Biochemist: The target is a DUF4325 domain-containing protein from Hydrogenothermaceae, possibly just one domain of it: MVVIKVKEIFNQDMLGSRENGLILRQKVEEELSRSSIVVIDFEGIDLTTQGFVDEFIGVLIREKGLDFVREHIKIKNASDFVKLIIQLVISYSKKAA

The starting binder is a nanobody: QVQLQESGGGLVQSGGSLRLSCAASRNSVTLNWMGWYRQAPGNQRELVASILGATLTSYVDSVKGRFTISRDIAENTVYLQMNSLNPEDTAVYYCKGAVIRIDSFQSYWGKGTQVTVSS

Where do they meet?

Structural biologist: At a patch including the target's loop residues Asp13, Met14, Asp46 and Leu47 and helical residues Arg18, Asp80 and Phe81. All three nanobody CDRs and some framework take part. Numbering is sequential along each chain, not an antibody scheme. Nothing here is measured: structures and binding effects alike are model predictions.

Biochemist: Do Trp33Ile in CDR1 and Thr57Leu in CDR2 make the nanobody bind better?

Structural biologist: No, predicted binding stays about the same, so we keep the starting design. Trp33 lies against the target's Met14, Leu47 and Phe81, and the smaller isoleucine still reaches Met14 and Phe81. Position 57 only grazes the target either way.

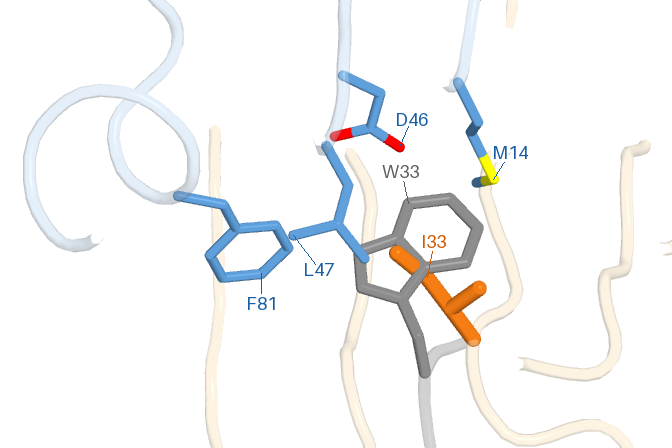
Trp33Ile with target Met14, Asp46, Leu47 and Phe81, showing the old side chain in gray, the new in orange and the target in blue. These views use one predicted model apiece and draw its polar contacts as dashes; a bond that most other predictions lack is treated as absent in the text.

Biochemist: Gain, loss or no change from Ser58Gln in CDR2 with Ser104Asp in CDR3?

Structural biologist: A large predicted gain, and this becomes the parent sequence. Ser58 hydrogen-bonds to the target's Asp80; the longer glutamine bonds to that residue's backbone and still touches Phe81. Position 104 stays peripheral, but the binder's Ile102 gains backbone hydrogen bonds with target Gln50 and Gly51. With both mutations arriving together, neither can claim the credit.

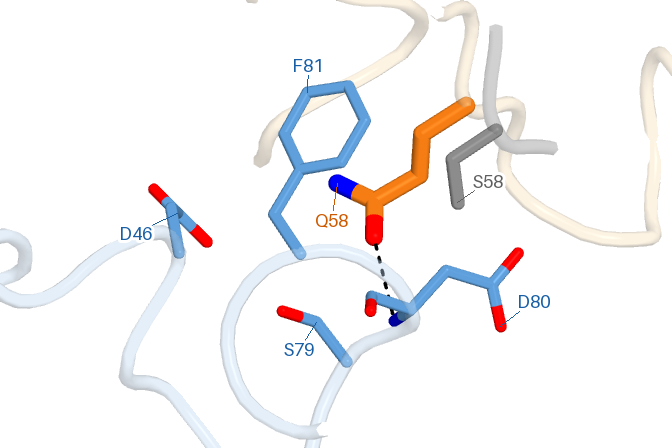
Ser58Gln with target Asp46, Ser79, Asp80 and Phe81.

Biochemist: Does a variant with Asp104Glu and Phe105Tyr, both in CDR3, retain less affinity than the parent sequence?

Structural biologist: No, it is predicted to retain about the same, and isn't kept. Tyr105 preserves phenylalanine's contacts with target Met14, Leu15 and Gly16, adding Thr49 and a hydrogen bond to the Met14 backbone. Glu104, like aspartate, hardly meets the target. The extra contacts bring no net benefit in this pairing.

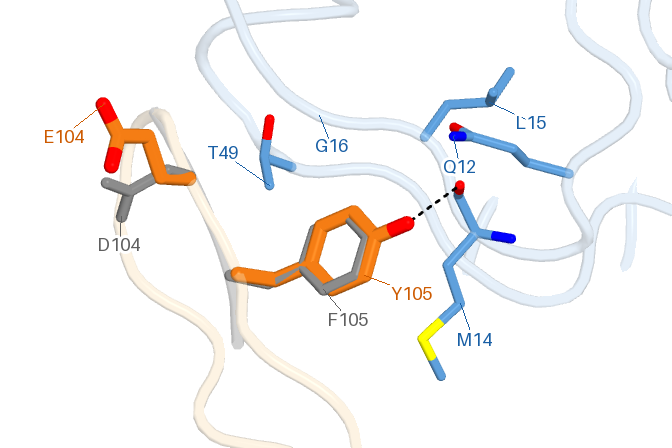
Phe105Tyr and Asp104Glu with target Gln12, Met14, Leu15, Gly16 and Thr49.

Biochemist: Does pairing Phe105Tyr with Asp103Glu, also in CDR3, weaken the interaction?

Structural biologist: No, the modelled interaction tightens, and both mutations carry forward. Tyr105 makes the same additions as in the previous step. Glu103 keeps aspartate's backbone hydrogen bonds to target Ser17 and Thr49 and, being a carbon longer, forms a salt bridge with Arg18. That may help, though this step doesn't isolate it.

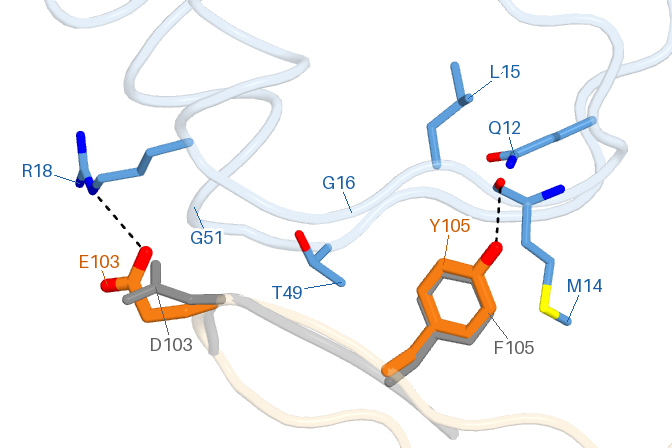
Asp103Glu and Phe105Tyr with target Met14, Leu15, Gly16, Arg18 and Thr49.

Biochemist: How would you tag Ile102Asp in CDR3: better, worse or tie?

Structural biologist: A predicted tie, so the parent sequence stands. Isoleucine's packing against target Gln50 goes, but the backbone hydrogen bonds to Gln50 and Gly51 remain. This position seems to work through its main chain, which would explain its tolerating such different chemistry.

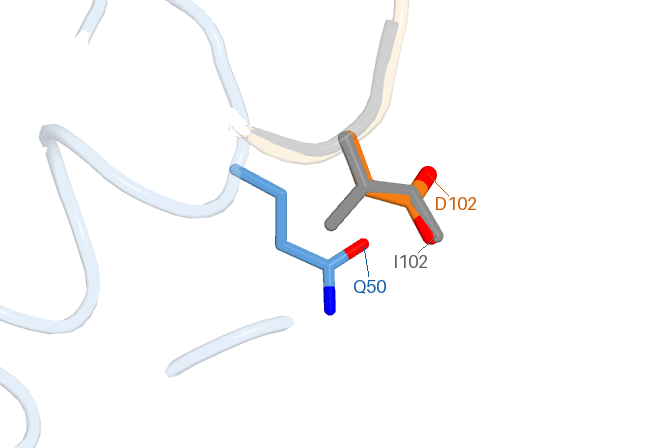
Ile102Asp with target Gln50.

Biochemist: Do the CDR3 mutations Ile100Lys and Tyr105Trp push affinity up or down?

Structural biologist: Far down, by prediction, and we drop them. Ile100 rests on the target's Leu47, and Tyr105 fits along Met14 to Gly16. The variant has no reliable docking arrangement, so its contacts can't be read. A charge beside leucine or an oversized ring could each be responsible.

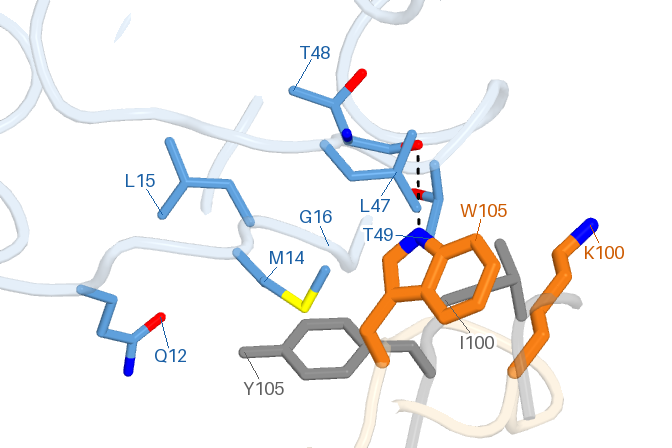
Tyr105Trp and Ile100Lys with target Met14, Leu15, Gly16, Leu47 and Thr49.

Biochemist: Do Thr57Tyr in CDR2 and Arg101Ser in CDR3 improve binding?

Structural biologist: No, computed binding is about level, and the parent sequence stays. Before and after, position 57 only brushes target Phe81, and position 101 only brushes Thr49. Such marginal side chains probably have little to contribute.

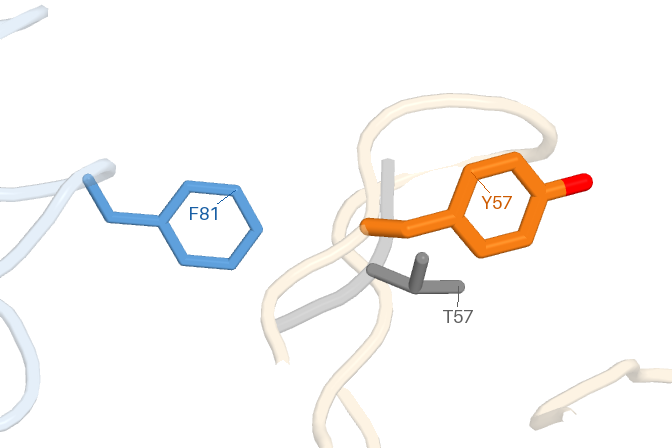
Thr57Tyr with target Phe81.

Biochemist: Is Trp33Tyr a gain, a loss or no change?

Structural biologist: A predicted gain, giving a new parent sequence. By this stage Trp33 contacts only target Met14 and Leu47; tyrosine reaches Phe81 too. The binder's Leu52 also meets target Leu47, and its Gln58 adds hydrogen bonds to Ser79 and the Asp46 backbone. I infer that the smaller ring lets CDR2 settle closer while still covering the hydrophobic patch.

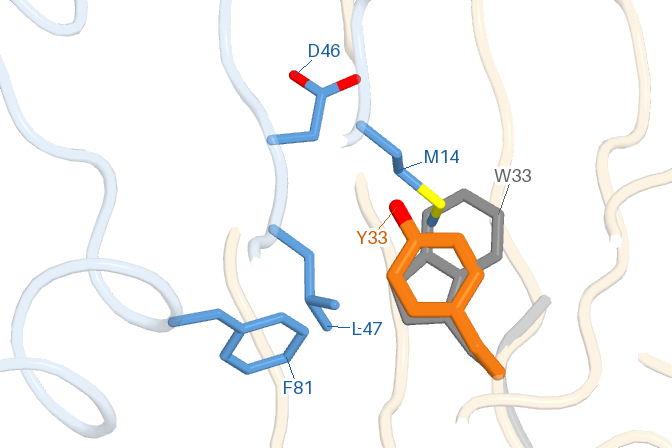
Trp33Tyr with target Met14, Asp46, Leu47 and Phe81.

Biochemist: Does the Gln58Glu variant hold less affinity than the parent sequence?

Structural biologist: Yes, less is predicted, so glutamine stays. Gln58 hydrogen-bonds to target Ser79 and the backbones of Asp46, Asp80 and Phe81. Glutamate loses the Ser79 and Asp46 bonds and puts a negative charge near Asp80. The shapes are nearly identical, so repulsion and the loss of the amide's hydrogen-bond donor are likely causes.

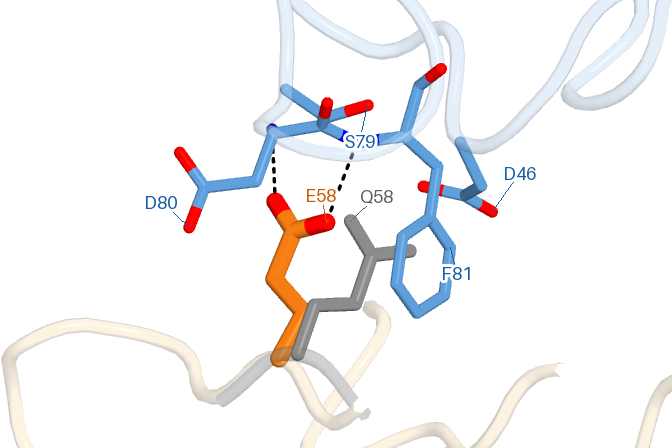
Gln58Glu with target Asp46, Ser79, Asp80 and Phe81.

Biochemist: Does Ser50Leu in CDR2, together with Tyr105Leu, loosen the interaction?

Structural biologist: Yes, it is predicted to weaken greatly, and neither is kept. Leu105 still touches target Met14, Leu15 and Thr49, but loses Gly16 and tyrosine's hydrogen bonds to Gln12 and the Met14 backbone. Ser50 skims target Phe81, whereas Leu50 finds no lasting contact. The binder's Tyr33 also slips off Phe81. Either mutation could be at fault.

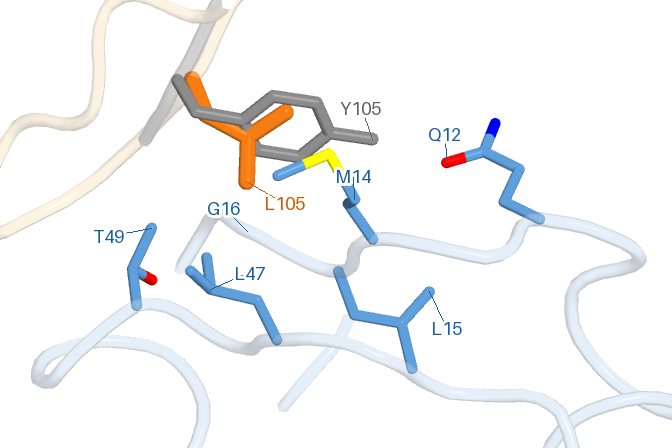
Tyr105Leu with target Gln12, Met14, Leu15, Gly16, Leu47 and Thr49.

Biochemist: Better, worse or tie for Tyr33Asn?

Structural biologist: Far worse in the prediction, so tyrosine remains. Its ring spans target Met14, Leu47 and Phe81, and with asparagine no dependable pose emerges. A short, polar side chain presumably cannot cover a patch that tryptophan, tyrosine and even isoleucine can occupy.

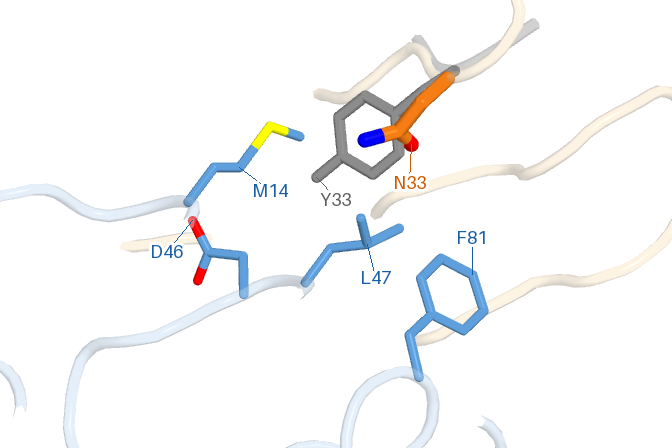
Tyr33Asn, laid onto the earlier design's pose, with target Met14, Asp46, Leu47 and Phe81.

Biochemist: Which way do Ser50Trp and Asp104Gln move affinity?

Structural biologist: Sharply down, the model says, and both are discarded. In the parent sequence, Ser50 lies at the edge of target Phe81 and Asp104 touches Ser17; the variant can't be placed with confidence. Both larger residues tried at 50 accompany large losses, suggesting limited room, but each comes with another mutation.

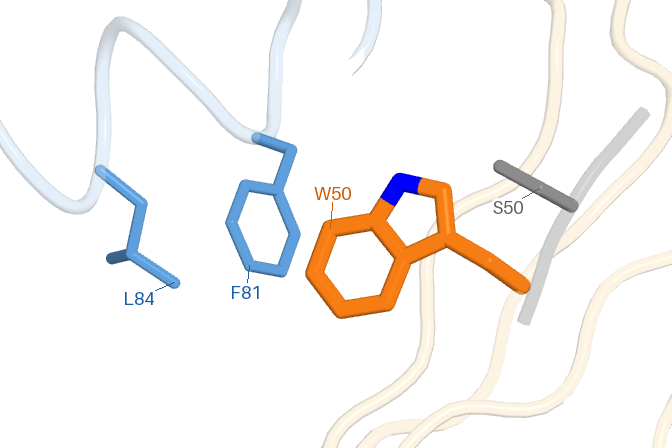
Ser50Trp with target Phe81 and Leu84.

Biochemist: Does Gln58Tyr give better binding?

Structural biologist: No, it is expected to bind worse, so we leave it. The ring lies against target Ser79, Asp80 and Phe81 but makes none of glutamine's hydrogen bonds. The binder's Tyr33 also trades target Leu47 and Phe81 for Asp46. Bulk apparently cannot replace the amide's polar contacts.

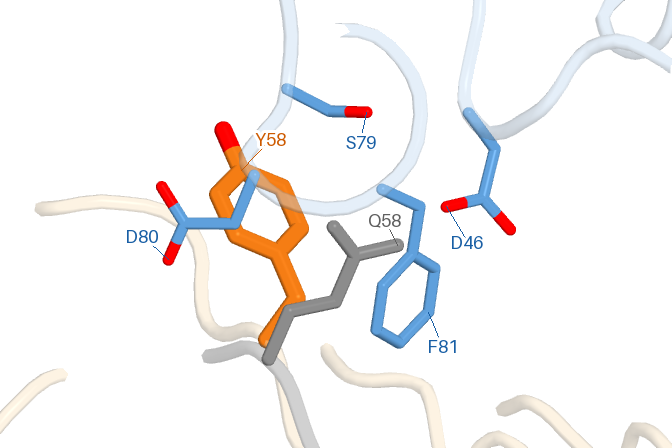
Gln58Tyr with target Asp46, Ser79, Asp80 and Phe81.

Biochemist: Gain, loss or no change with Gln58Leu and Glu103Asp?

Structural biologist: A predicted loss, leaving the parent sequence in place. Leu58 touches target Asp80 and Phe81 without hydrogen bonding. Asp103 keeps its backbone bonds but gives up the salt bridge to target Arg18. The result fits the other replacements of Gln58, though the two effects can't be separated.

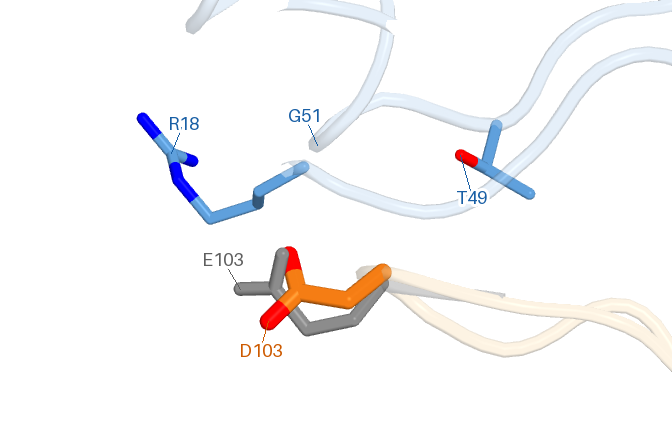
Glu103Asp with target Arg18, Thr49 and Gly51.

Biochemist: With Leu52Phe in CDR2 and Glu103Tyr, does the binder retain less affinity?

Structural biologist: Yes, far less by prediction, and the pair is set aside. Phe52 contacts target Leu47 and Phe81 just as leucine does. Tyr103 leans on target Arg18 and Gly51, losing both the salt bridge and the backbone bonds to Ser17 and Thr49. The binder's Ile102 loses its bond to Gln50 as well. The ring may displace CDR3, although Phe52 could contribute.

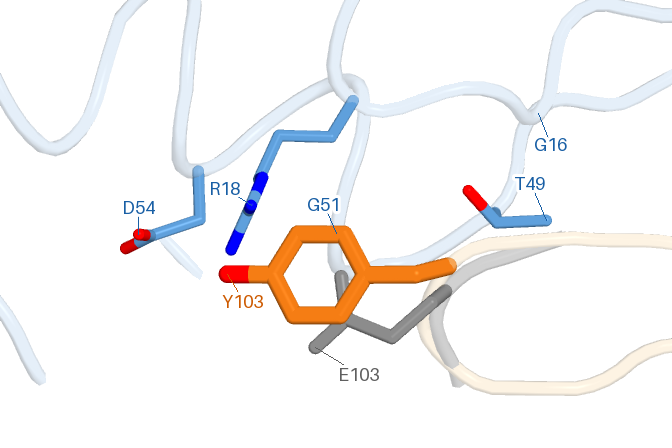
Glu103Tyr with target Gly16, Arg18, Thr49, Gly51 and Asp54.

Biochemist: Do Tyr33Lys and Ile100Val weaken the interaction?

Structural biologist: Yes, severely in the model, so neither carries forward. Both original residues contact target Met14 and Leu47, and the variant yields no trustworthy pose. Given the asparagine result, I suspect the charged lysine on this hydrophobic surface, but the shorter valine isn't cleared.

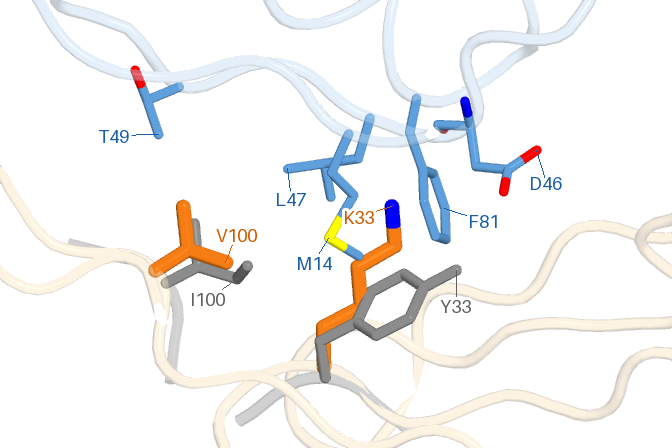
Tyr33Lys and Ile100Val, laid onto the earlier design's pose, with target Met14, Leu47 and Phe81.

Biochemist: And your tag for Ile102Val with Glu103Gln?

Structural biologist: A computed tie, so the parent sequence is unchanged. Val102 keeps the backbone bonds to target Gln50 and Gly51 and adds packing on Gln50. Gln103 loses the salt bridge yet still touches Arg18, with its backbone bonds intact. The charge therefore looks dispensable, unless valine is compensating.

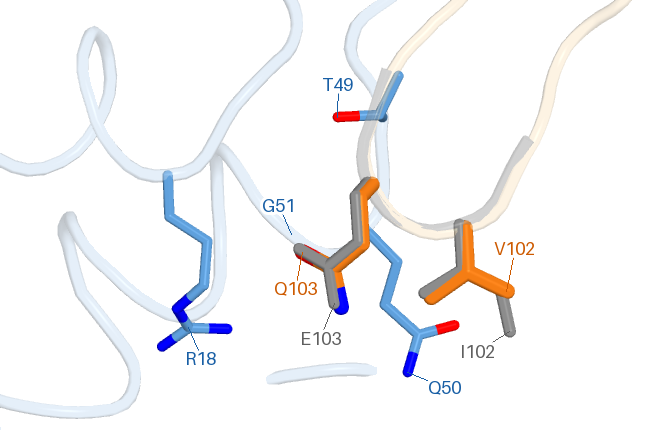
Glu103Gln and Ile102Val with target Arg18, Thr49, Gln50 and Gly51.

Biochemist: Which design comes out best overall?

Structural biologist: The one carrying Trp33Tyr, Ser58Gln, Asp103Glu, Ser104Asp and Phe105Tyr. It is predicted to bind far better than the start, with a confidently modelled interface: QVQLQESGGGLVQSGGSLRLSCAASRNSVTLNYMGWYRQAPGNQRELVASILGATLTQYVDSVKGRFTISRDIAENTVYLQMNSLNPEDTAVYYCKGAVIRIEDYQSYWGKGTQVTVSS

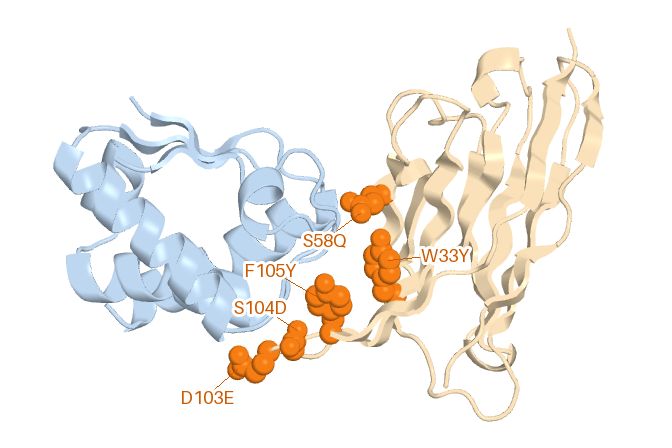
The final complex, with the target pale blue, the binder pale orange and side chains that differ from the start as orange spheres.

Biochemist: So what does this target want from a binder?

Structural biologist: The predictions favor hydrophobic cover for its Met14, Leu47 and Phe81, with tyrosine the best option tried at binder position 33, flanked by Leu52 and Ile100. At 58 they favor glutamine, a neutral amide that hydrogen-bonds around target Asp46 and Ser79 to Phe81.

In CDR3, they favor preserving the backbone bonds from 102 and 103, with glutamate or glutamine at 103 against target Arg18, and an aromatic ring, tyrosine in the best design, at 105 along Met14 to Gly16. Side chains at 57, 101 and 102 seem to matter little.

The predictions argue against a small polar residue at 33, and an acid or bulky ring at 58. With less certainty, since these come paired, they also disfavor lysine at 33 or 100, bulk at 50, tyrosine at 103, and leucine or tryptophan at 105.